# Mutations in a minibinder against a type II haloacid dehalogenase

The target was haloacid dehalogenase type II from Sulfobacillus harzensis.

Target sequence: MNMSVSEAAMDRLMGAWNRPVPFPDAKPALQKLKGFSRVILSNGDEAMLSEGVAHSGLSPWLEDVLSVEPARHYKPHPQAYRQVLARYGVPRGEVWFVSSNGWDAAGASSFGFRSIWVNRRSQVRERLVAEPRKEVSNLVEAAEVIRAGV

Starting binder: MTATERVRATFRRALLVLMRRYGLSEEDAAEIIEYGARHDPDFPIYLAWLLRDKGGDLSPILDLR

Computed backbone of the complex, before any changes:
């Protein structure tokens, strides 16, 4: 019998991606970083990101949501990260970058951002071109690192 | 091809690999991908990397539920 994927399963997955549920530490972390420019940089397109962020309830705590779409390059390509510099006009060494994805944290670190890897599941660190500046277990810990400046 | 179309294709391929290679039911496979998709807007890129650059080795995501 041919294995196939039902349309219902596909609609379920696309719906989940378009309607994210933030981890419980996301809002407290953003609140702890009041005073910083708090921005999302994602490989999703602009329409998807707009809907997802609105659904998440995090919009009041974010200054911007940036898609890589205008850069025509996905993370971890340097052109994707360069958008942050173009938008905010800051040196790359003054940008803190937080990601739960090791490839993203490494790409940001290689680009010159102060990268923090959020390792929620105690995963073994993959062989990386550039080490993240810090490894933490949740977003509140990431916010604490950023506020301490270390 | 739009970013959404690429994501849909990636999810479909990941579901098939989980079902065929790992013997999961559609429901169990969907639960795994749904968890990742719900909590990480860049999860489809990670899946695409596993599928393309790691030979379809989805063992790193089997515990997402």
């Amino acid at each position: 019998m041919n294995m196939s994927v039902s349309e219902a399963a596909m609609d379920r997955l696309m719906g989940a991606w378009n309607r994210p549920v933030p981890f419980p530490d996301a809002k407290p972390a953003l609140q702890k970083l009041k005073g910083f420019s708090r921005v999302i940089l994602s490989n999703g397109d602009e329409a998807m990101l707009s809907e997802g962020v609105a659904h998440s309830g995090l919009s009041p705590w974010l200054e911007d949501v940036l898609s890589v779409e205008p850069a025509r390059h996905y993370k971890p390509h340097p052109q994707a990260y360069r958008q942050v510099l173009a938008r905010y006009g800051v040196p790359r060494g003054e940008v803190w970058f937080v990601s739960s994805n090791g490839w993203d944290a490494a790409g940001a670190s290689s680009f010159g951002f102060r990268s923090i890897w959020v390792n929620r599941r105690s995963q073994v660190r993959e062989r990386l071109v550039a080490e993240p500046r810090k490894e933490v277990s949740n977003l509140v810990e990431a916010a604490e690192v950023i506020r301490a400046g270390v | 091809m739009t970013a959404t179309e690429r994501v849909r294709a990636t999810f479909r391929r990941a579901l098939l690999v989980l079902m065929r290679r790992y013997g999961l039911s559609e429901e169990d496979a969907a639960e795994i991908i749904e968890y990742g998709a719900r909590h990480d807007p860049d999860f489809p890129i990670y899946l695409a990397w596993l599928l393309r650059d790691k030979g379809g080795d989805l063992s790193p995501i089997l515990d997402l539920r």

All structures and outcomes described here were computed predictions, and none was measured in a laboratory.

1. A37V with H39V, both in the binder's helix 2, was predicted to impair binding. A37 had rested against target W17, while H39 had packed against target V21 and F23 and hydrogen-bonded to the V21 backbone. The mutant could not be placed reliably, so its contacts were unknown. Valine lacks a hydrogen-bonding side chain and suits helices poorly, so either mutation could have been responsible. The starting binder remained the working design.

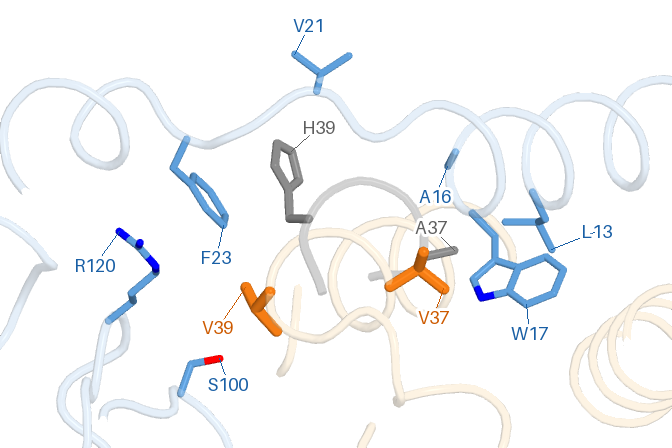
A37V and H39V near target W17, V21 and F23, with old side chains gray, new ones orange and target residues blue. Only one of the repeated predictions is pictured each time, with dashes for its possible hydrogen bonds; the text follows the consensus of the predictions, so the two can differ.

2. Y35L left predicted binding about the same. The helix 2 tyrosine had leaned on target F23, whereas leucine found no lasting partner. Binder R38 also lost touch with target A16 and P20, and binder L64 with target R121. These contacts appeared dispensable, but the mutation was not kept.

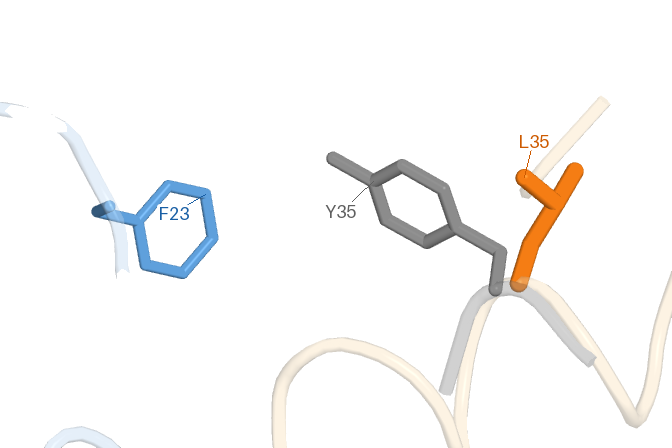
Y35L beside target F23.

3. A30V made no appreciable difference to predicted binding. Alanine, in helix 2, had only grazed target R12 and L13, and the larger valine reached target A9 and R12. That gain may have been offset as binder Y35 left target F23 and binder R38 left target A16. Alanine stayed.

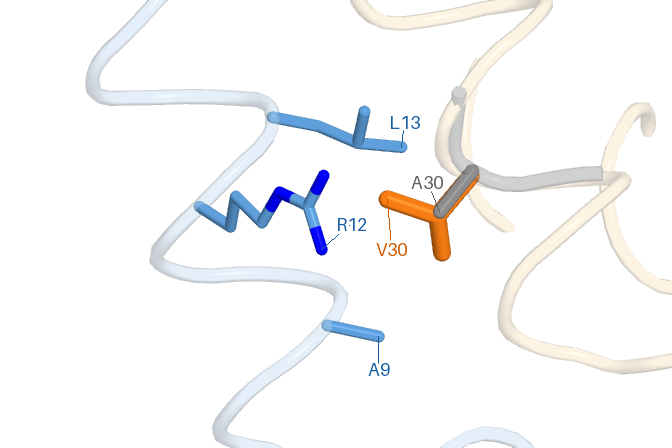
A30V with target A9, R12 and L13.

4. With A3V and Y46A, predicted binding was essentially unchanged. Near the start of helix 1, valine added target G44 to alanine's contact with target D45. In helix 3, A46 still touched target W103, suggesting that the tyrosine ring had contributed little. Neither mutation was carried forward.

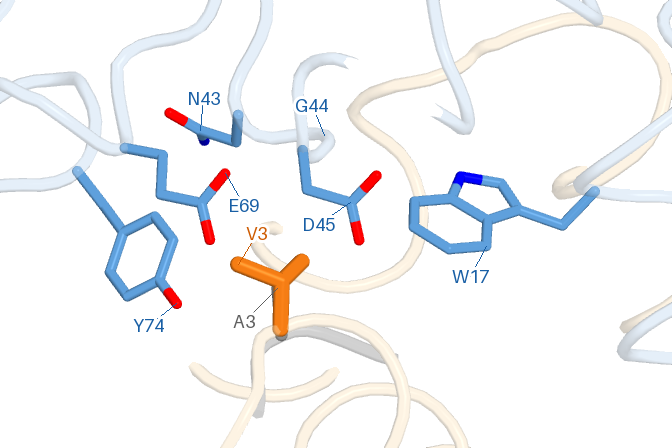
A3V near target G44, D45 and Y74.

5. A3E with P41L was predicted to improve binding. E3 packed against target D45, as alanine had. In the loop after helix 2, P41 had only brushed target W17 and S42, whereas leucine settled against target P20, S42 and L49. Filling this largely hydrophobic patch seemed the likelier source of the gain, although the mutations were not separated. Both entered the working design.

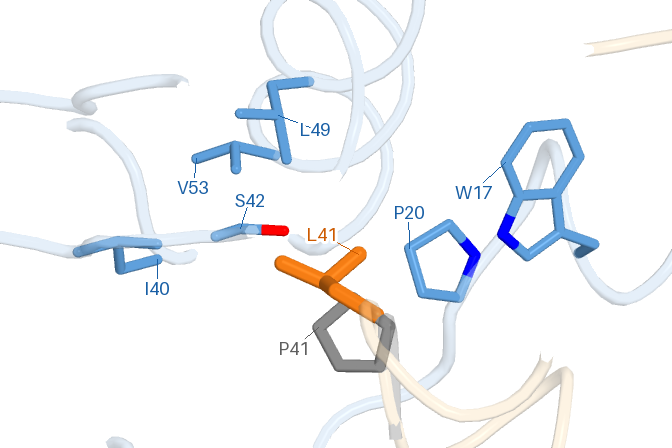
P41L among target W17, P20, S42 and L49.

6. The pair V7L and D40L impaired predicted binding and was dropped. In helix 1, L7 touched target M14 and W17 just as valine had. In the loop, D40L exchanged a hydrogen bond to target N101 for packing against target P20, and among other shifts binder R8 lost its salt bridge to target D11. The new packing may not have repaid the lost polar interactions.

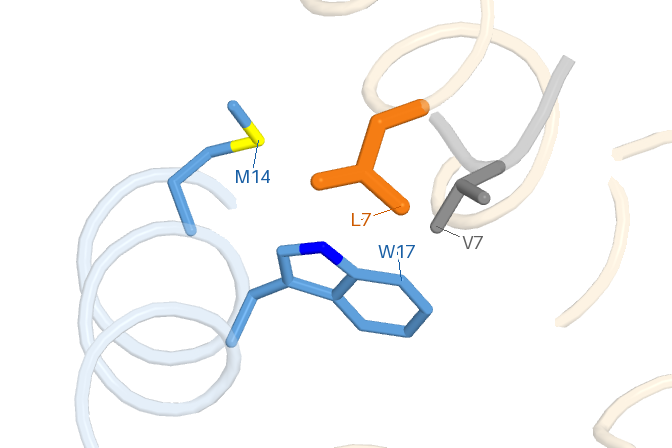
V7L against target M14 and W17, with the old binder laid onto the new pose.

7. L41M was predicted to impair binding. Methionine kept the loop's contacts with target P20 and L49 and reached target I40 and V53, but gave up target S42. Next door, binder D42 stopped packing against target W103. Branched leucine perhaps fitted better than the longer, more flexible chain, and it was retained.

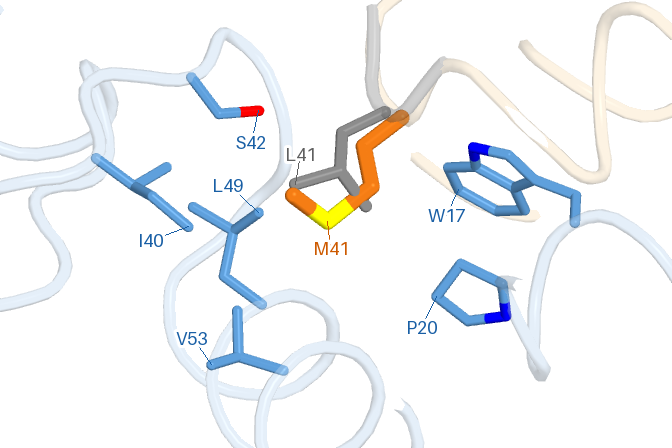
L41M among target P20, I40, S42, L49 and V53.

8. Combining R38A with the reversion L41P impaired binding in the prediction. At the end of helix 2, A38 kept the backbone hydrogen bond to target V21 but lost arginine's packing against target A16 and V21. P41 made a backbone hydrogen bond to target W17 in place of leucine's packing. Hydrogen bonds from binder H39 to target V21 and binder D42 to target S42 also disappeared, suggesting that the whole segment sat less well. Both mutations were discarded.

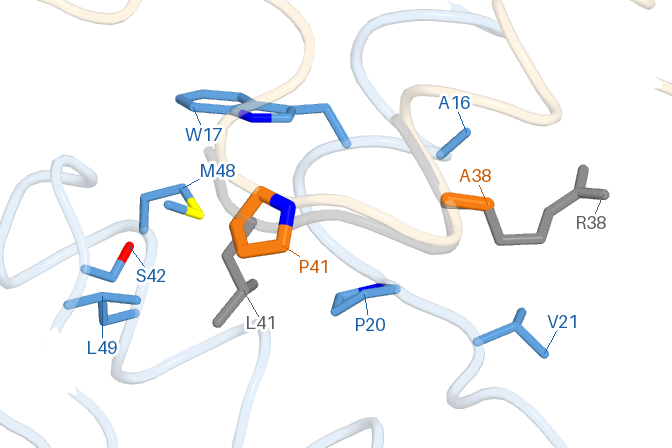
R38A and L41P with target A16, W17, P20, V21 and L49.

9. R20Y, at the far end of helix 1, was predicted to impair binding. Both side chains packed against target M3, but only arginine hydrogen-bonded to its backbone. Losing that bond, along with the salt bridge from binder R8 to target D11, plausibly explained the result. R20 stayed.

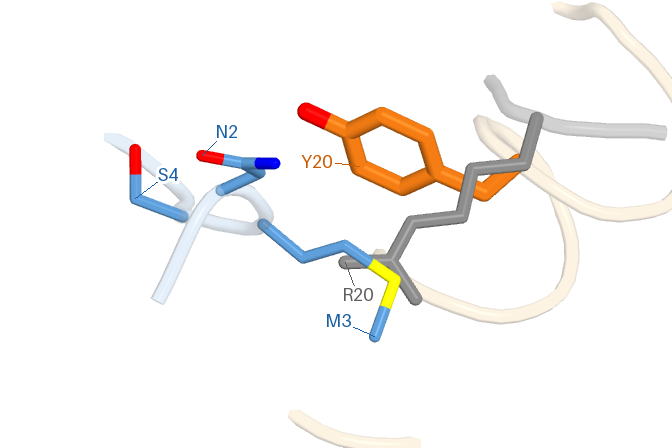
R20Y beside target N2, M3 and S4, with the old binder laid onto the new pose.

10. F11Y with I45V greatly impaired predicted binding. In helix 1, Y11 met the same target L13, M14 and W17 as phenylalanine, but brought a hydroxyl to a hydrophobic surface. In helix 3, I45 had touched target N43 and Y74, and the shorter valine made no consistent contact. Burying a polar group, losing that packing, or both could have been costly. Neither mutation was kept.

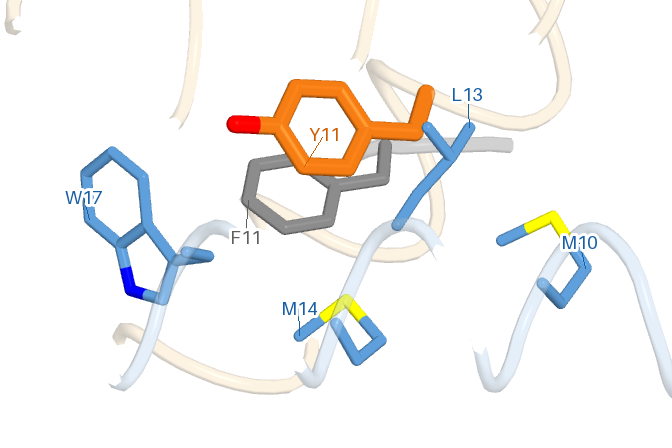
F11Y against target M10, L13, M14 and W17.

11. A37L was predicted to impair binding and was set aside. Alanine had touched target A16 and W17, while leucine touched only W17. Distant contacts also changed: the start of helix 1 gained some, but salt bridges from binder R8 to target D11 and binder E27 to target R12 were lost. The extra bulk may have shifted the binder, which would also fit the earlier mutant containing A37V.

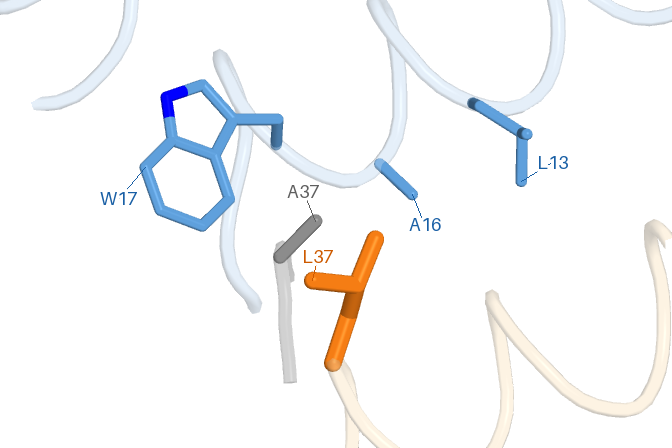
A37L beside target L13, A16 and W17.

12. I45F was predicted to improve binding greatly. Phenylalanine kept isoleucine's contacts with target N43 and Y74 and added target W17 and G44. The ring probably filled space near the target's aromatic side chains that isoleucine, and valine even more, had left open. Although binder L41 lost contact with target S42 and L49, this mutant became the working design.

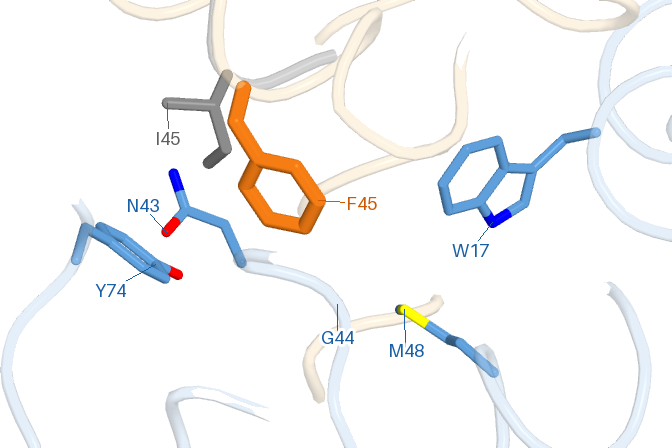
I45F among target W17, N43, G44 and Y74.

13. Together, E3I and R12E improved predicted binding, and both were carried forward. E3 had packed against target D45 and M48 and hydrogen-bonded to target Y74; isoleucine instead packed against target G44, D45, E69 and Y74. Removing a negative charge beside two acidic residues may have helped. Further along helix 1, E12 kept arginine's contact with target M10 and added target V5, so neither mutation could take sole credit.

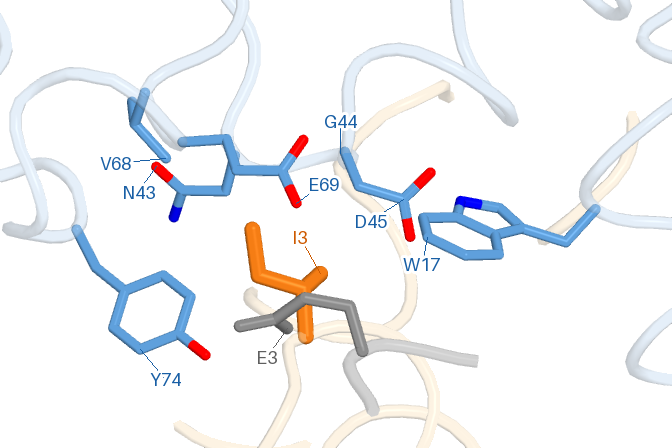
E3I among target G44, D45, E69 and Y74.

14. I3Q with W49P was predicted to impair binding severely. Q3 kept target Y74, adding a backbone hydrogen bond, but lost isoleucine's other partners. W49 had lain against target W103 and E126, whereas proline held no stable contact and, lacking an amide hydrogen, may have disrupted helix 3. Binder E12 also came away from target V5 and M10. The two effects could not be separated, and the working design stood.

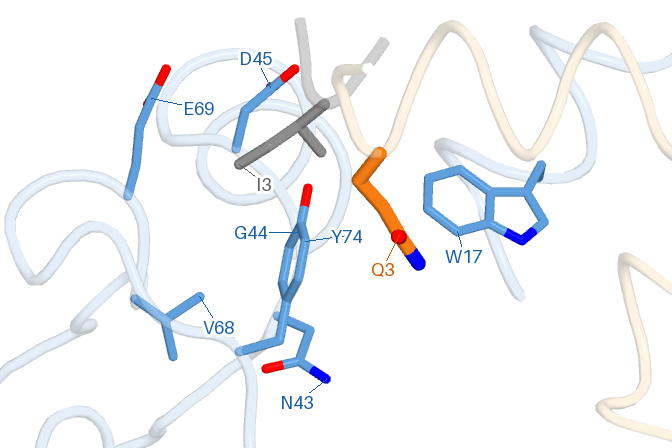
I3Q near target G44, D45, E69 and Y74.

15. R6H with D63R had little effect on predicted binding. In helix 1, histidine still packed against target Y74, without arginine's hydrogen bond. In the binder's tail, the charge reversal removed D63's salt bridge to target R121, and binder P60 lost its backbone hydrogen bond to the same residue. These bonds apparently mattered little, but neither mutation was adopted.

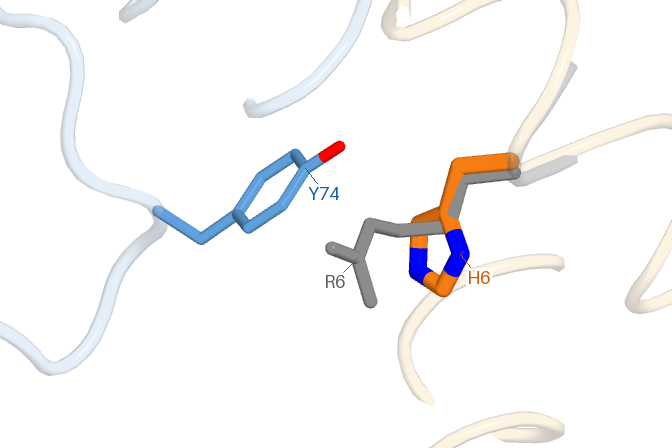
R6H beside target Y74.

16. L15A was predicted to leave binding much as it was. The helix 1 leucine had touched target V5 and L13, and alanine kept only V5. Binder F11 and I33 also covered target L13, which may have made the loss tolerable. Leucine was retained.

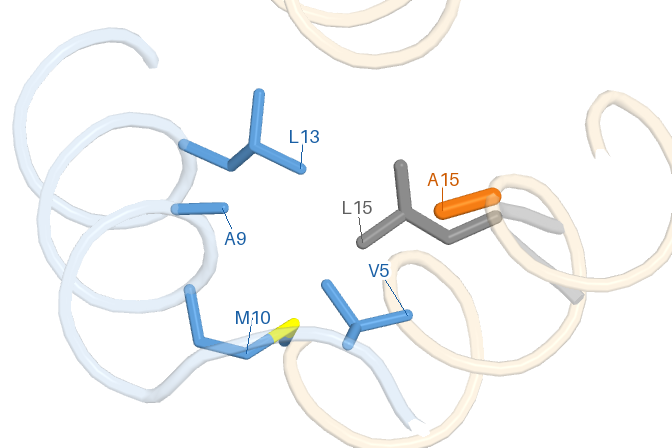
L15A with target V5, A9, M10 and L13.

The best design was mutant 13, which differed from the start by A3I, R12E, P41L and I45F. It was predicted to bind far better than the starting binder, with a confidently modelled interface.

Final binder: MTITERVRATFERALLVLMRRYGLSEEDAAEIIEYGARHDLDFPFYLAWLLRDKGGDLSPILDLR

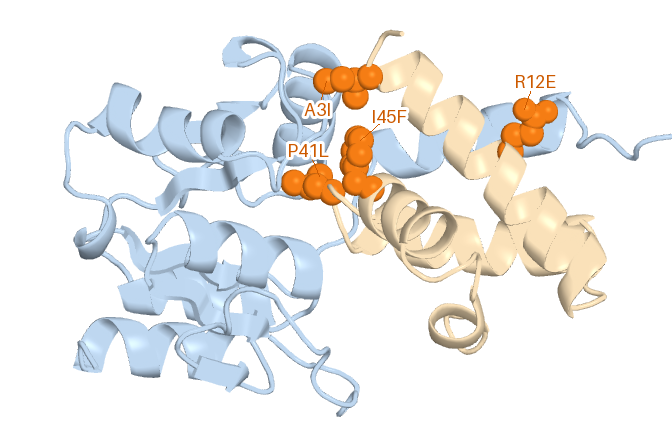
The final complex, with the target pale blue, the binder pale orange and the side chains of A3I, R12E, P41L and I45F as orange spheres.

The predictions favored well-fitted hydrophobic side chains around target W17 and the stretch from S42 to D45. The clearest preference was for phenylalanine at binder position 45, which in the final complex lay against target N43, Y74 and W103. At position 41, leucine suited target P20 and L49 better than methionine, and probably better than proline. Isoleucine at position 3, beside target D45, E69 and Y74, was favored in combination with E12.

The predictions also favored a small residue at binder position 37, facing target W17, and an arginine at position 20 to bond with the target M3 backbone. Paired mutations suggested, less firmly, keeping binder F11 and W49 for aromatic packing, R38 and H39 against target V21, and D40 for its bond to target N101. Binder Y35, Y46, L15, R6 and D63 tolerated the replacements tried. The changes to avoid, on this computed evidence, were added bulk at 37, methionine at 41 and tyrosine at 20, and possibly a hydroxyl at 11, a shorter side chain at 45 and proline at 49.